Redesigning a minibinder against a PqqD family protein

The target is a PqqD family protein from Longimicrobium.

Target sequence: MTHARPLDATSRIVAAGDQVSTELEGEAVILHLGDGIYYGLNAVGARLWSLLEEPRAVAELRDALVADYEVDAETAERDVIELMDELMERGLVEPATDG

Starting binder sequence: QPLSERLYAGPFRARGVEYRIVRVRVRGSIVEVTADADFRKNGRPKRARVSIDFDARDEEARPSWLEALIDRIRAQ

Modelled complex:
Amino acid sequence: MTHARPLDATSRIVAAGDQVSTELEGEAVILHLGDGIYYGLNAVGARLWSLLEEPRAVAELRDALVADYEVDAETAERDVIELMDELMERGLVEPATDG
Amino acid sequence: QPLSERLYAGPFRARGVEYRIVRVRVRGSIVEVTADADFRKNGRPKRARVSIDFDARDEEARPSWLEALIDRIRAQ
């Protein structure tokens, strides 16, 4: 179980500590050290991943997509929440409480 | 612009190499990554399986492990 309630625009998230990752040519490859499983992120996901080196609210991630990719805010927010849910389920990100 | 295919397991592509990670093994702080790669050498297609390892505690190795893997592939 990765969280007690659905994510919303105020939810704060940060990359988990038990992984290593790097970016090459706009995409990220992440290795989860606890289970030895790897993941790739496309360019948009890699952009969000780089921001999660520090705690960020979903709204901040949404705004970054809107600024960078010409997507409307409602679509961006939904896509961010979907990605954060996937990453949290896999232990790659975790809730942050410092904001 | 969909994020729906944003989290995936490969194949990856960088610097003229198409590769997929086929195994990650972690022993203590040492991480071994094995990949299968397809690339071209002297105009001819070539395939290789290569491995690298690195110390996850080594702050210089952690951000560079993928480039090291690609370098190893290109040296085949």

Every structure and binding outcome here comes from computational prediction, and none has been measured.

Step 1. We begin with W65E in the binder's helix, where the tryptophan lies against target T22, V29 and L31. The variant ranks far worse than the start and cannot be placed reliably on the target. In this setting, trading a large ring for a charge probably strips cover from a mostly nonpolar patch. The start remains the running best.

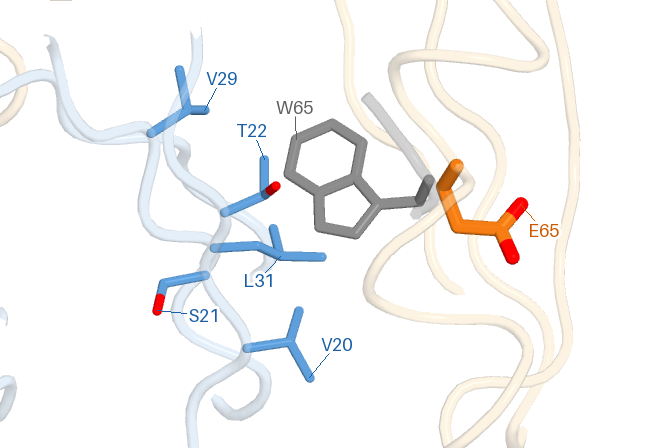
Binder W65E near target T22, V29 and L31, with the old side chain in gray, the new one in orange and target residues in blue. These views use one predicted model apiece and draw its polar contacts as dashes; the description keeps to bonds found in a majority of the models.

Step 2. Next come Y8V and L66I. Binder Y8, in the N-terminal loop, hydrogen-bonds to target E27, pairs backbones with G40 and rests on G40 and L41. Binder L66, in the helix, touches target T22, L24 and V29. Predicted binding is reduced, and the pair is dropped. No dependable complex emerges, so the lost tyrosine, the reshaped helix side chain or both could be responsible.

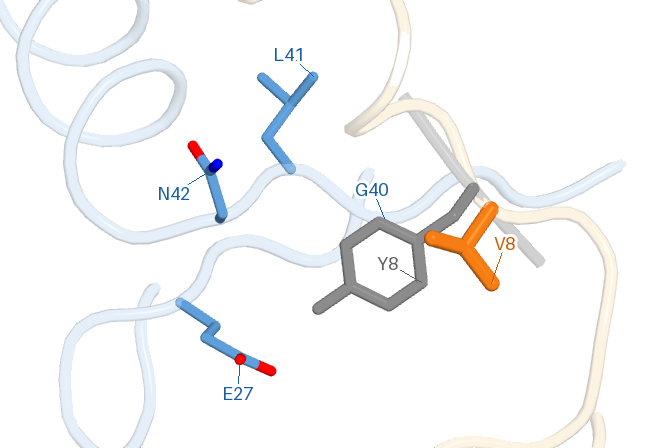
Binder Y8V beside target E27, G40, L41 and N42.

Step 3. F54A removes a ring on the binder's fourth strand that touches target V20. This is predicted to weaken binding, and we keep the phenylalanine. The variant's placement is uncertain, but the ring may matter both as a contact and as support for the binder's own fold.

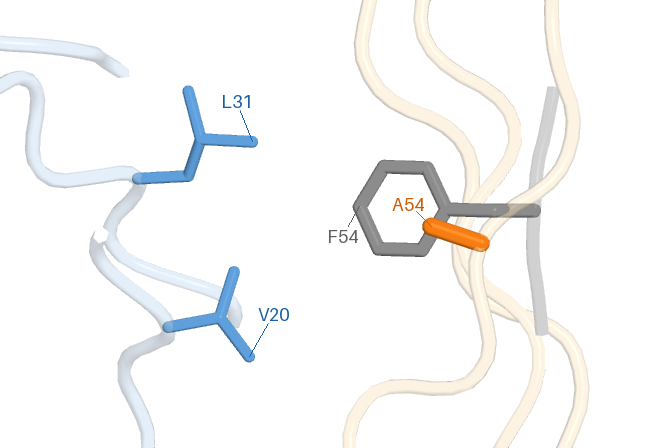
Binder F54A with target V20 and L31.

Step 4. Y8L replaces the binder tyrosine at target E27, G40 and L41, while I21A shortens a second-strand residue that leans on target Y38 and hydrogen-bonds to it through the backbone. The result ranks far worse and is set aside. It has no trustworthy bound arrangement, plausibly because smaller side chains leave one or both sites underfilled.

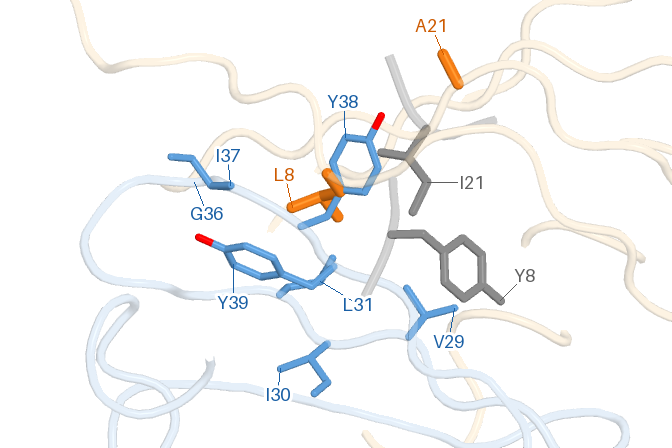
Binder Y8L and I21A, overlaid on the earlier design's pose, with target V29, L31, Y38 and Y39.

Step 5. We now pair L3Q with I21V. Binder L3 reaches from the loop to target V44 and D79, and binder I21 meets target Y38. Together the replacements are predicted to be deleterious, so neither stays. The model leaves the new contacts unresolved. Both changes give up nonpolar surface, a possible cause that we cannot assign to either alone.

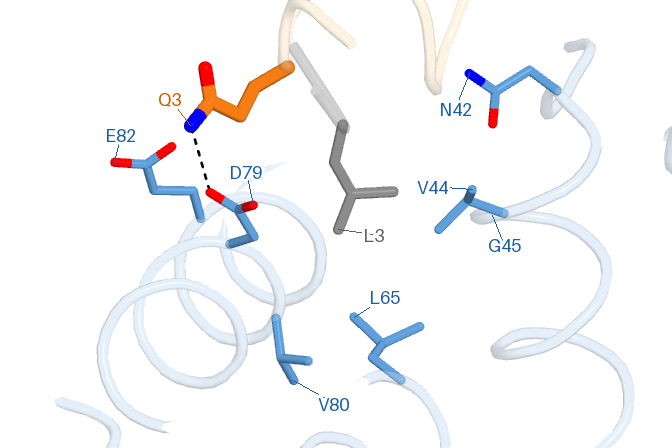
Binder L3Q near target N42, V44 and D79.

Step 6. I21S alone puts a small polar side chain where the binder's isoleucine meets target Y38. Predicted binding is greatly reduced, with no reliable placement, and I21 stays. Serine has the same backbone groups for hydrogen bonding, so the loss suggests that hydrophobic bulk is what counts, whether against the tyrosine ring or within the binder.

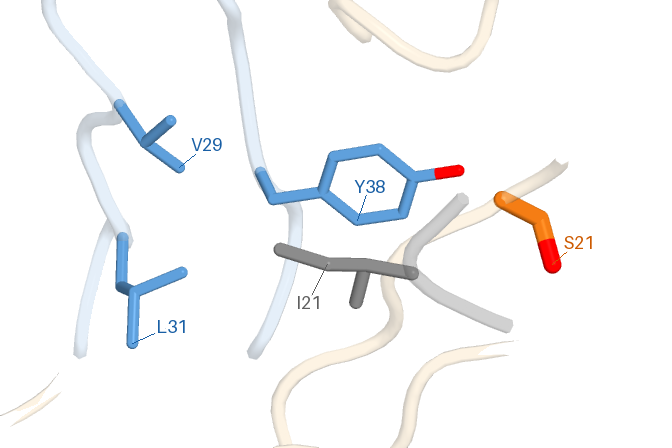
Binder I21S, overlaid on the earlier design's pose, with target V29, L31 and Y38.

Step 7. A9L enlarges a binder loop residue whose backbone hydrogen-bonds to target Y38. The replacement is predicted to be neutral and is not adopted. Leucine preserves that bond and adds contact with target Y39. There seems to be room here, though filling it with hydrocarbon brings no evident gain.

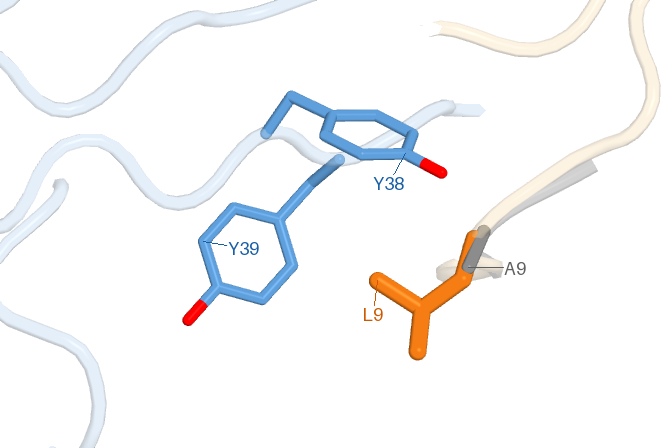
Binder A9L beside target Y38 and Y39.

Step 8. L3F, F12Y, I21V and E67L arrive together. Binder L3 touches target V44 and D79, and binder F12, on the first strand, sits against target V29, Y38, Y39 and G40. Binder I21 meets target Y38, while the helix residue E67 only grazes target L24. The combination ranks far worse and is discarded. With no credible complex to inspect, the cause stays open, although a hydroxyl added to the well-surrounded F12 ring is one candidate.

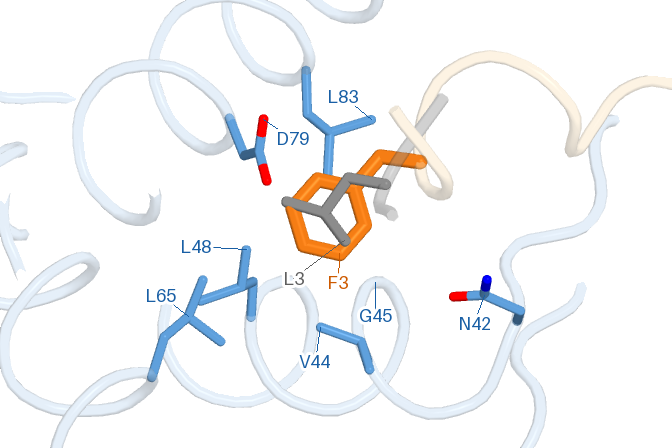
Binder L3F among target V44, L48, D79 and L83.

Step 9. V33I adds a carbon on the binder's third strand, where valine just brushes target L31. Predicted binding is essentially unchanged, leaving the start as the running best. Isoleucine settles onto target L31 and binder L3 reaches target L65, but the backbone bond from binder A9 to target Y38 disappears. These small gains and losses may cancel.

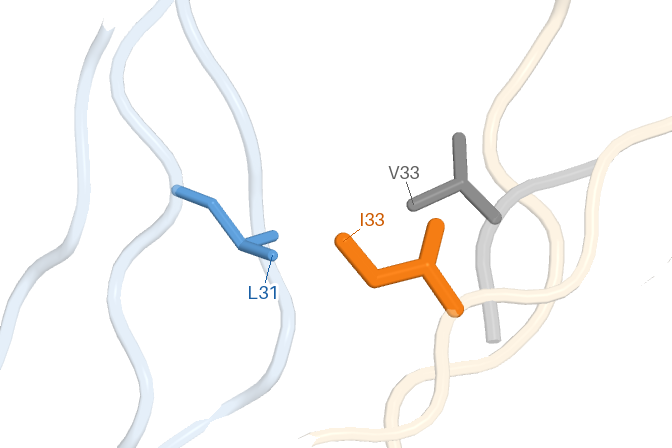
Binder V33I next to target L31.

Step 10. A9R returns to the binder alanine whose backbone bonds to target Y38. It ranks better and becomes the running best. Arginine retains that bond, adds a hydrogen bond to the backbone of target Y38, and lies along Y38 and Y39. Since leucine also reaches Y39 without benefit, the advantage probably comes from combining length with a tip that donates hydrogen bonds.

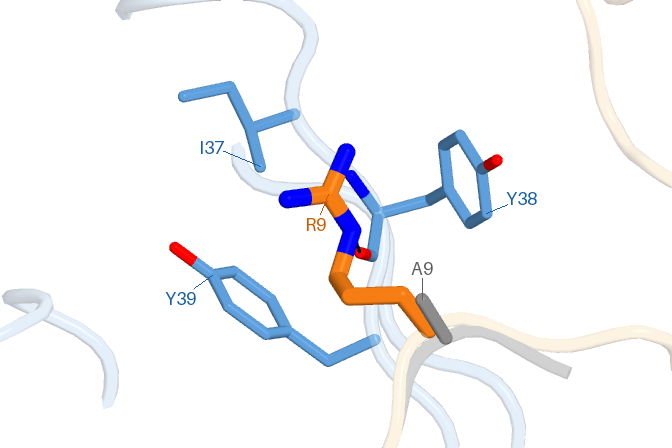
Binder A9R with target I37, Y38 and Y39.

Step 11. Here we have S4P, E5S, A14G and W65E. In the binder's loop, S4 skims target E86 and E5 has no lasting partner. Binder A14, on the first strand, touches target L24, and binder W65 covers target T22, V29 and L31. The set is predicted to strengthen binding, and all four enter the running best. The backbone of binder P4 now bonds to target N42, while binder S5 rests on target V44 and bonds to D79 through both side chain and backbone. Binder L3, R6 and Y8 gain contacts with target V71, N42 and E27, respectively. In exchange, binder G14 and E65 make only glancing contact, binder R9 and I21 lose their backbone bonds to target Y38, and binder F12 leaves target G40. W65E alone ranks far worse in step 1, so context matters: better anchoring of the loop may make the tryptophan dispensable, though no replacement can take sole credit.

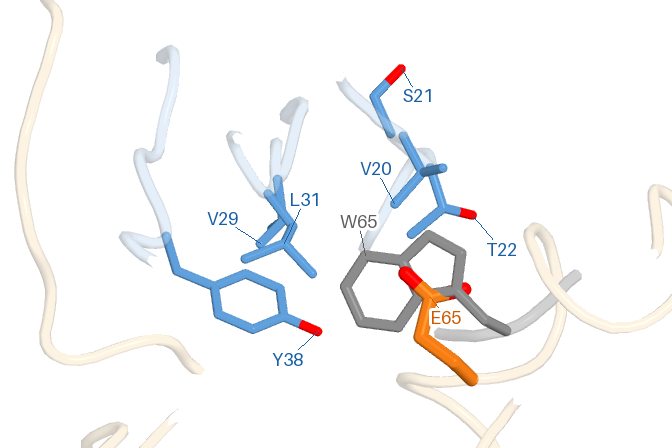
Binder W65E with target V20, T22, V29, L31 and Y38.

Step 12. L3A and S5N both alter that loop, where binder L3 touches target V44, V71 and D79, and binder S5 bonds to target D79 beside V44. Predicted binding is sharply reduced, and we retain neither. Binder A3 makes a backbone bond to target N42 and binder N5 touches target L83, but their former contacts vanish, as does the packing of binder Y8 against target E27. The loop appears to shift and lose its hold on target D79.

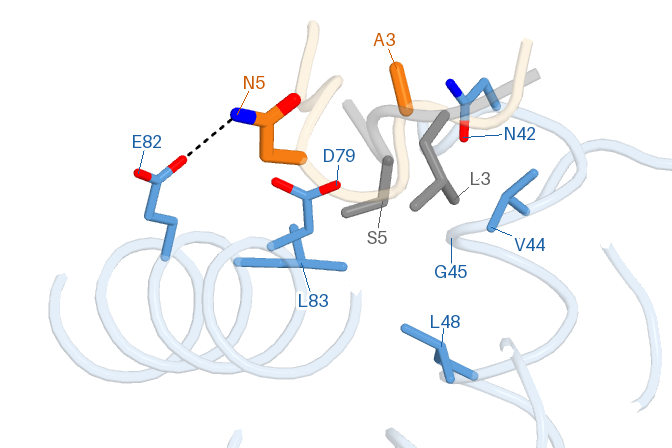
Binder S5N and L3A near target N42, V44, D79 and L83.

Step 13. S5T adds a methyl to the binder serine at target V44 and D79, and V33M lengthens a strand residue that by now touches target Y38. This variant ranks far worse, so the running best stands. Methionine still meets target Y38, and threonine nestles against target V44, G45 and L83 without bonding to D79. Binder L3 also loses target D79, and binder L66 loses target Y38. The branched threonine may be unable to aim its hydroxyl as serine does, although methionine could share the blame.

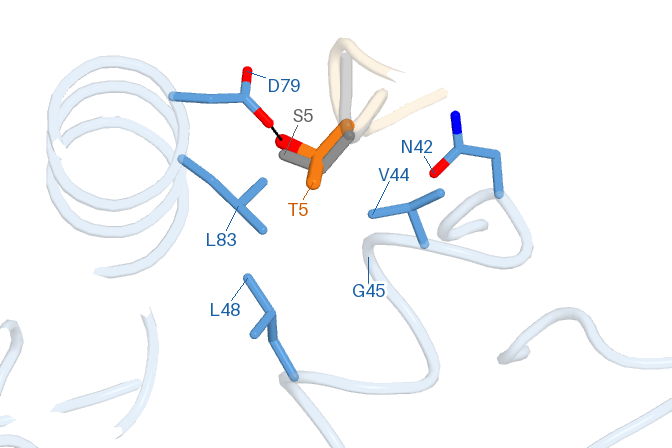
Binder S5T among target V44, G45, D79 and L83.

Step 14. F12L and F54I exchange two binder rings for aliphatic side chains. The first ring contacts target V29, Y38 and Y39, and the second target V20. The pair is predicted to be strongly deleterious and goes no further. No convincing binding mode is found. As with F54A, losing a broad aromatic face may harm the interface or the fold beneath it.

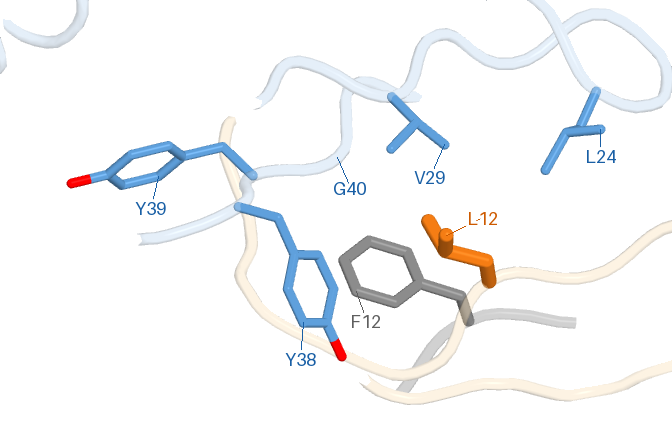
Binder F12L with target V29, Y38 and Y39.

Step 15. V22L on the binder's second strand accompanies P63G in its helix, and neither old residue has a persistent target contact at this stage. Predicted binding is improved, and both join the running best. Binder L22 still has no steady partner and binder G63 only brushes target T22, but binder R62 gains a hydrogen bond to the backbone of target Q19. The replaced residues' own contacts do not explain the gain. Perhaps removing proline frees the neighboring arginine to reach its partner.

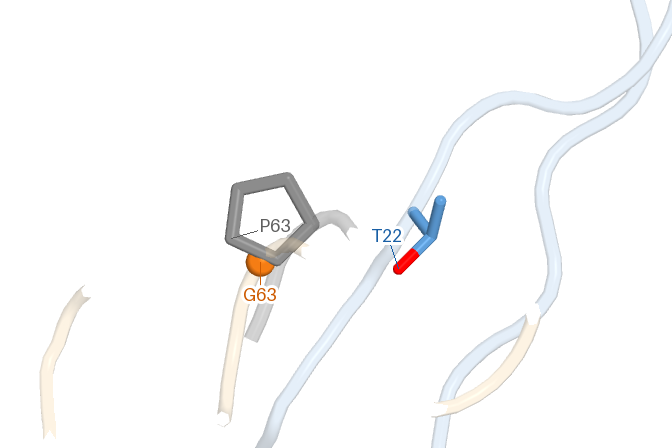
Binder P63G near target T22.

Step 16. We combine Y8N, R9I, F12N and F54I. Binder Y8 engages target E27, G40 and L41, and binder R9 now lies against target I37 and Y39. Binder F12 covers target V29, Y38 and Y39, and binder F54 now meets target L31. The design ranks far worse and is rejected. Its position on the target is unresolved, plausibly because three aromatic side chains disappear at once.

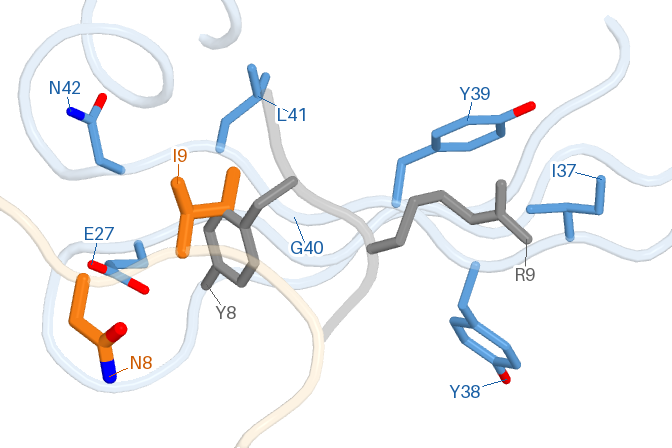
Binder R9I and Y8N, overlaid on the earlier design's pose, with target E27, I37, Y39, G40 and L41.

Step 17. The replacements are Q1P, S5A, A56P and G63P. Binder Q1 lightly touches target E70 and V71, binder S5 bonds to target D79 beside V44, the binder's loop residue A56 rests on target L33, and binder G63 grazes target T22. The set is predicted to weaken binding and is not kept. Binder A5 touches target V44 and L83 and preserves the backbone bond to D79, but has no hydroxyl to offer. Binder P56 stays on target L33, binder P1 and P63 lack stable contacts, and binder R62 loses target Q19. The missing hydrogen bonds are the likely cost, consistent with steps 13 and 15.

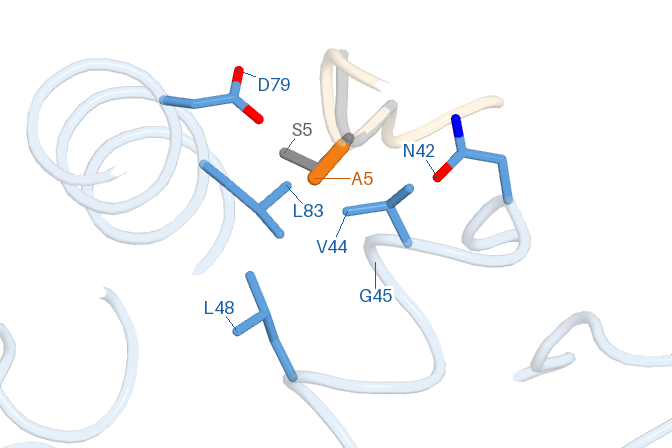
Binder S5A beside target V44, D79 and L83.

The overall best is the design from step 15, carrying S4P, E5S, A9R, A14G, V22L, P63G and W65E. It ranks far better than the start, and its interface is predicted with confidence.

Final binder sequence: QPLPSRLYRGPFRGRGVEYRILRVRVRGSIVEVTADADFRKNGRPKRARVSIDFDARDEEARGSELEALIDRIRAQ

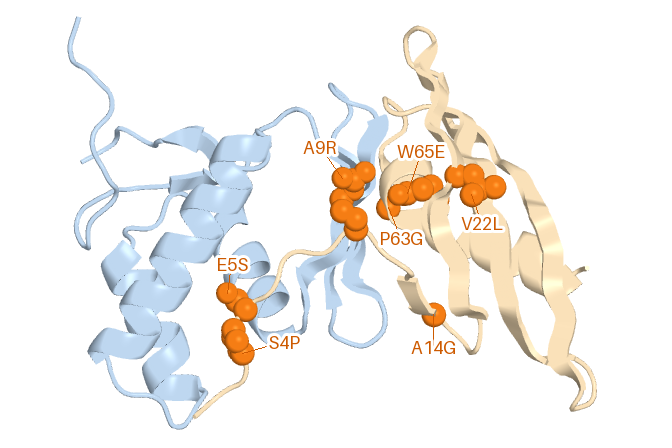
The whole final complex, with the target in pale blue, the binder in pale orange and side chains that differ from the start as orange spheres.

What does this target want from a binder? The predictions favor a loop fastened by hydrogen bonds, with the backbones of binder P4 and R6 holding target N42 and that of binder Y8 holding target G40. Serine is preferred at binder position 5, where its small hydroxyl reaches target D79. Binder L7 supplies nonpolar contact with target Y39, L41 and L87, and binder Y8 bonds to target E27. At binder position 9, arginine is the only replacement predicted to be beneficial on its own, although in the final model it simply lies against target I37 and Y39.

Beyond the loop, the predictions favor hydrophobic cover over target L24, V29, L31, Y38 and Y39, supplied by phenylalanines at binder positions 12 and 54, isoleucine at 21 and leucine at 66. In the helix, glycine at 63 accompanies the bond from binder R62 to target Q19. Binder E65 ends up bonded to target Y38, but is tolerated only in designs with the remodelled loop.

The predictions argue against shrinking binder I21 or making it polar, against removing the rings at binder positions 8, 12 and 54, and against trading the hydrogen bonds of binder S5 for extra packing. Every variant that replaces binder L3 also ranks worse. Among these warnings, only those for positions 21 and 54 rest on single replacements, so the others are less certain.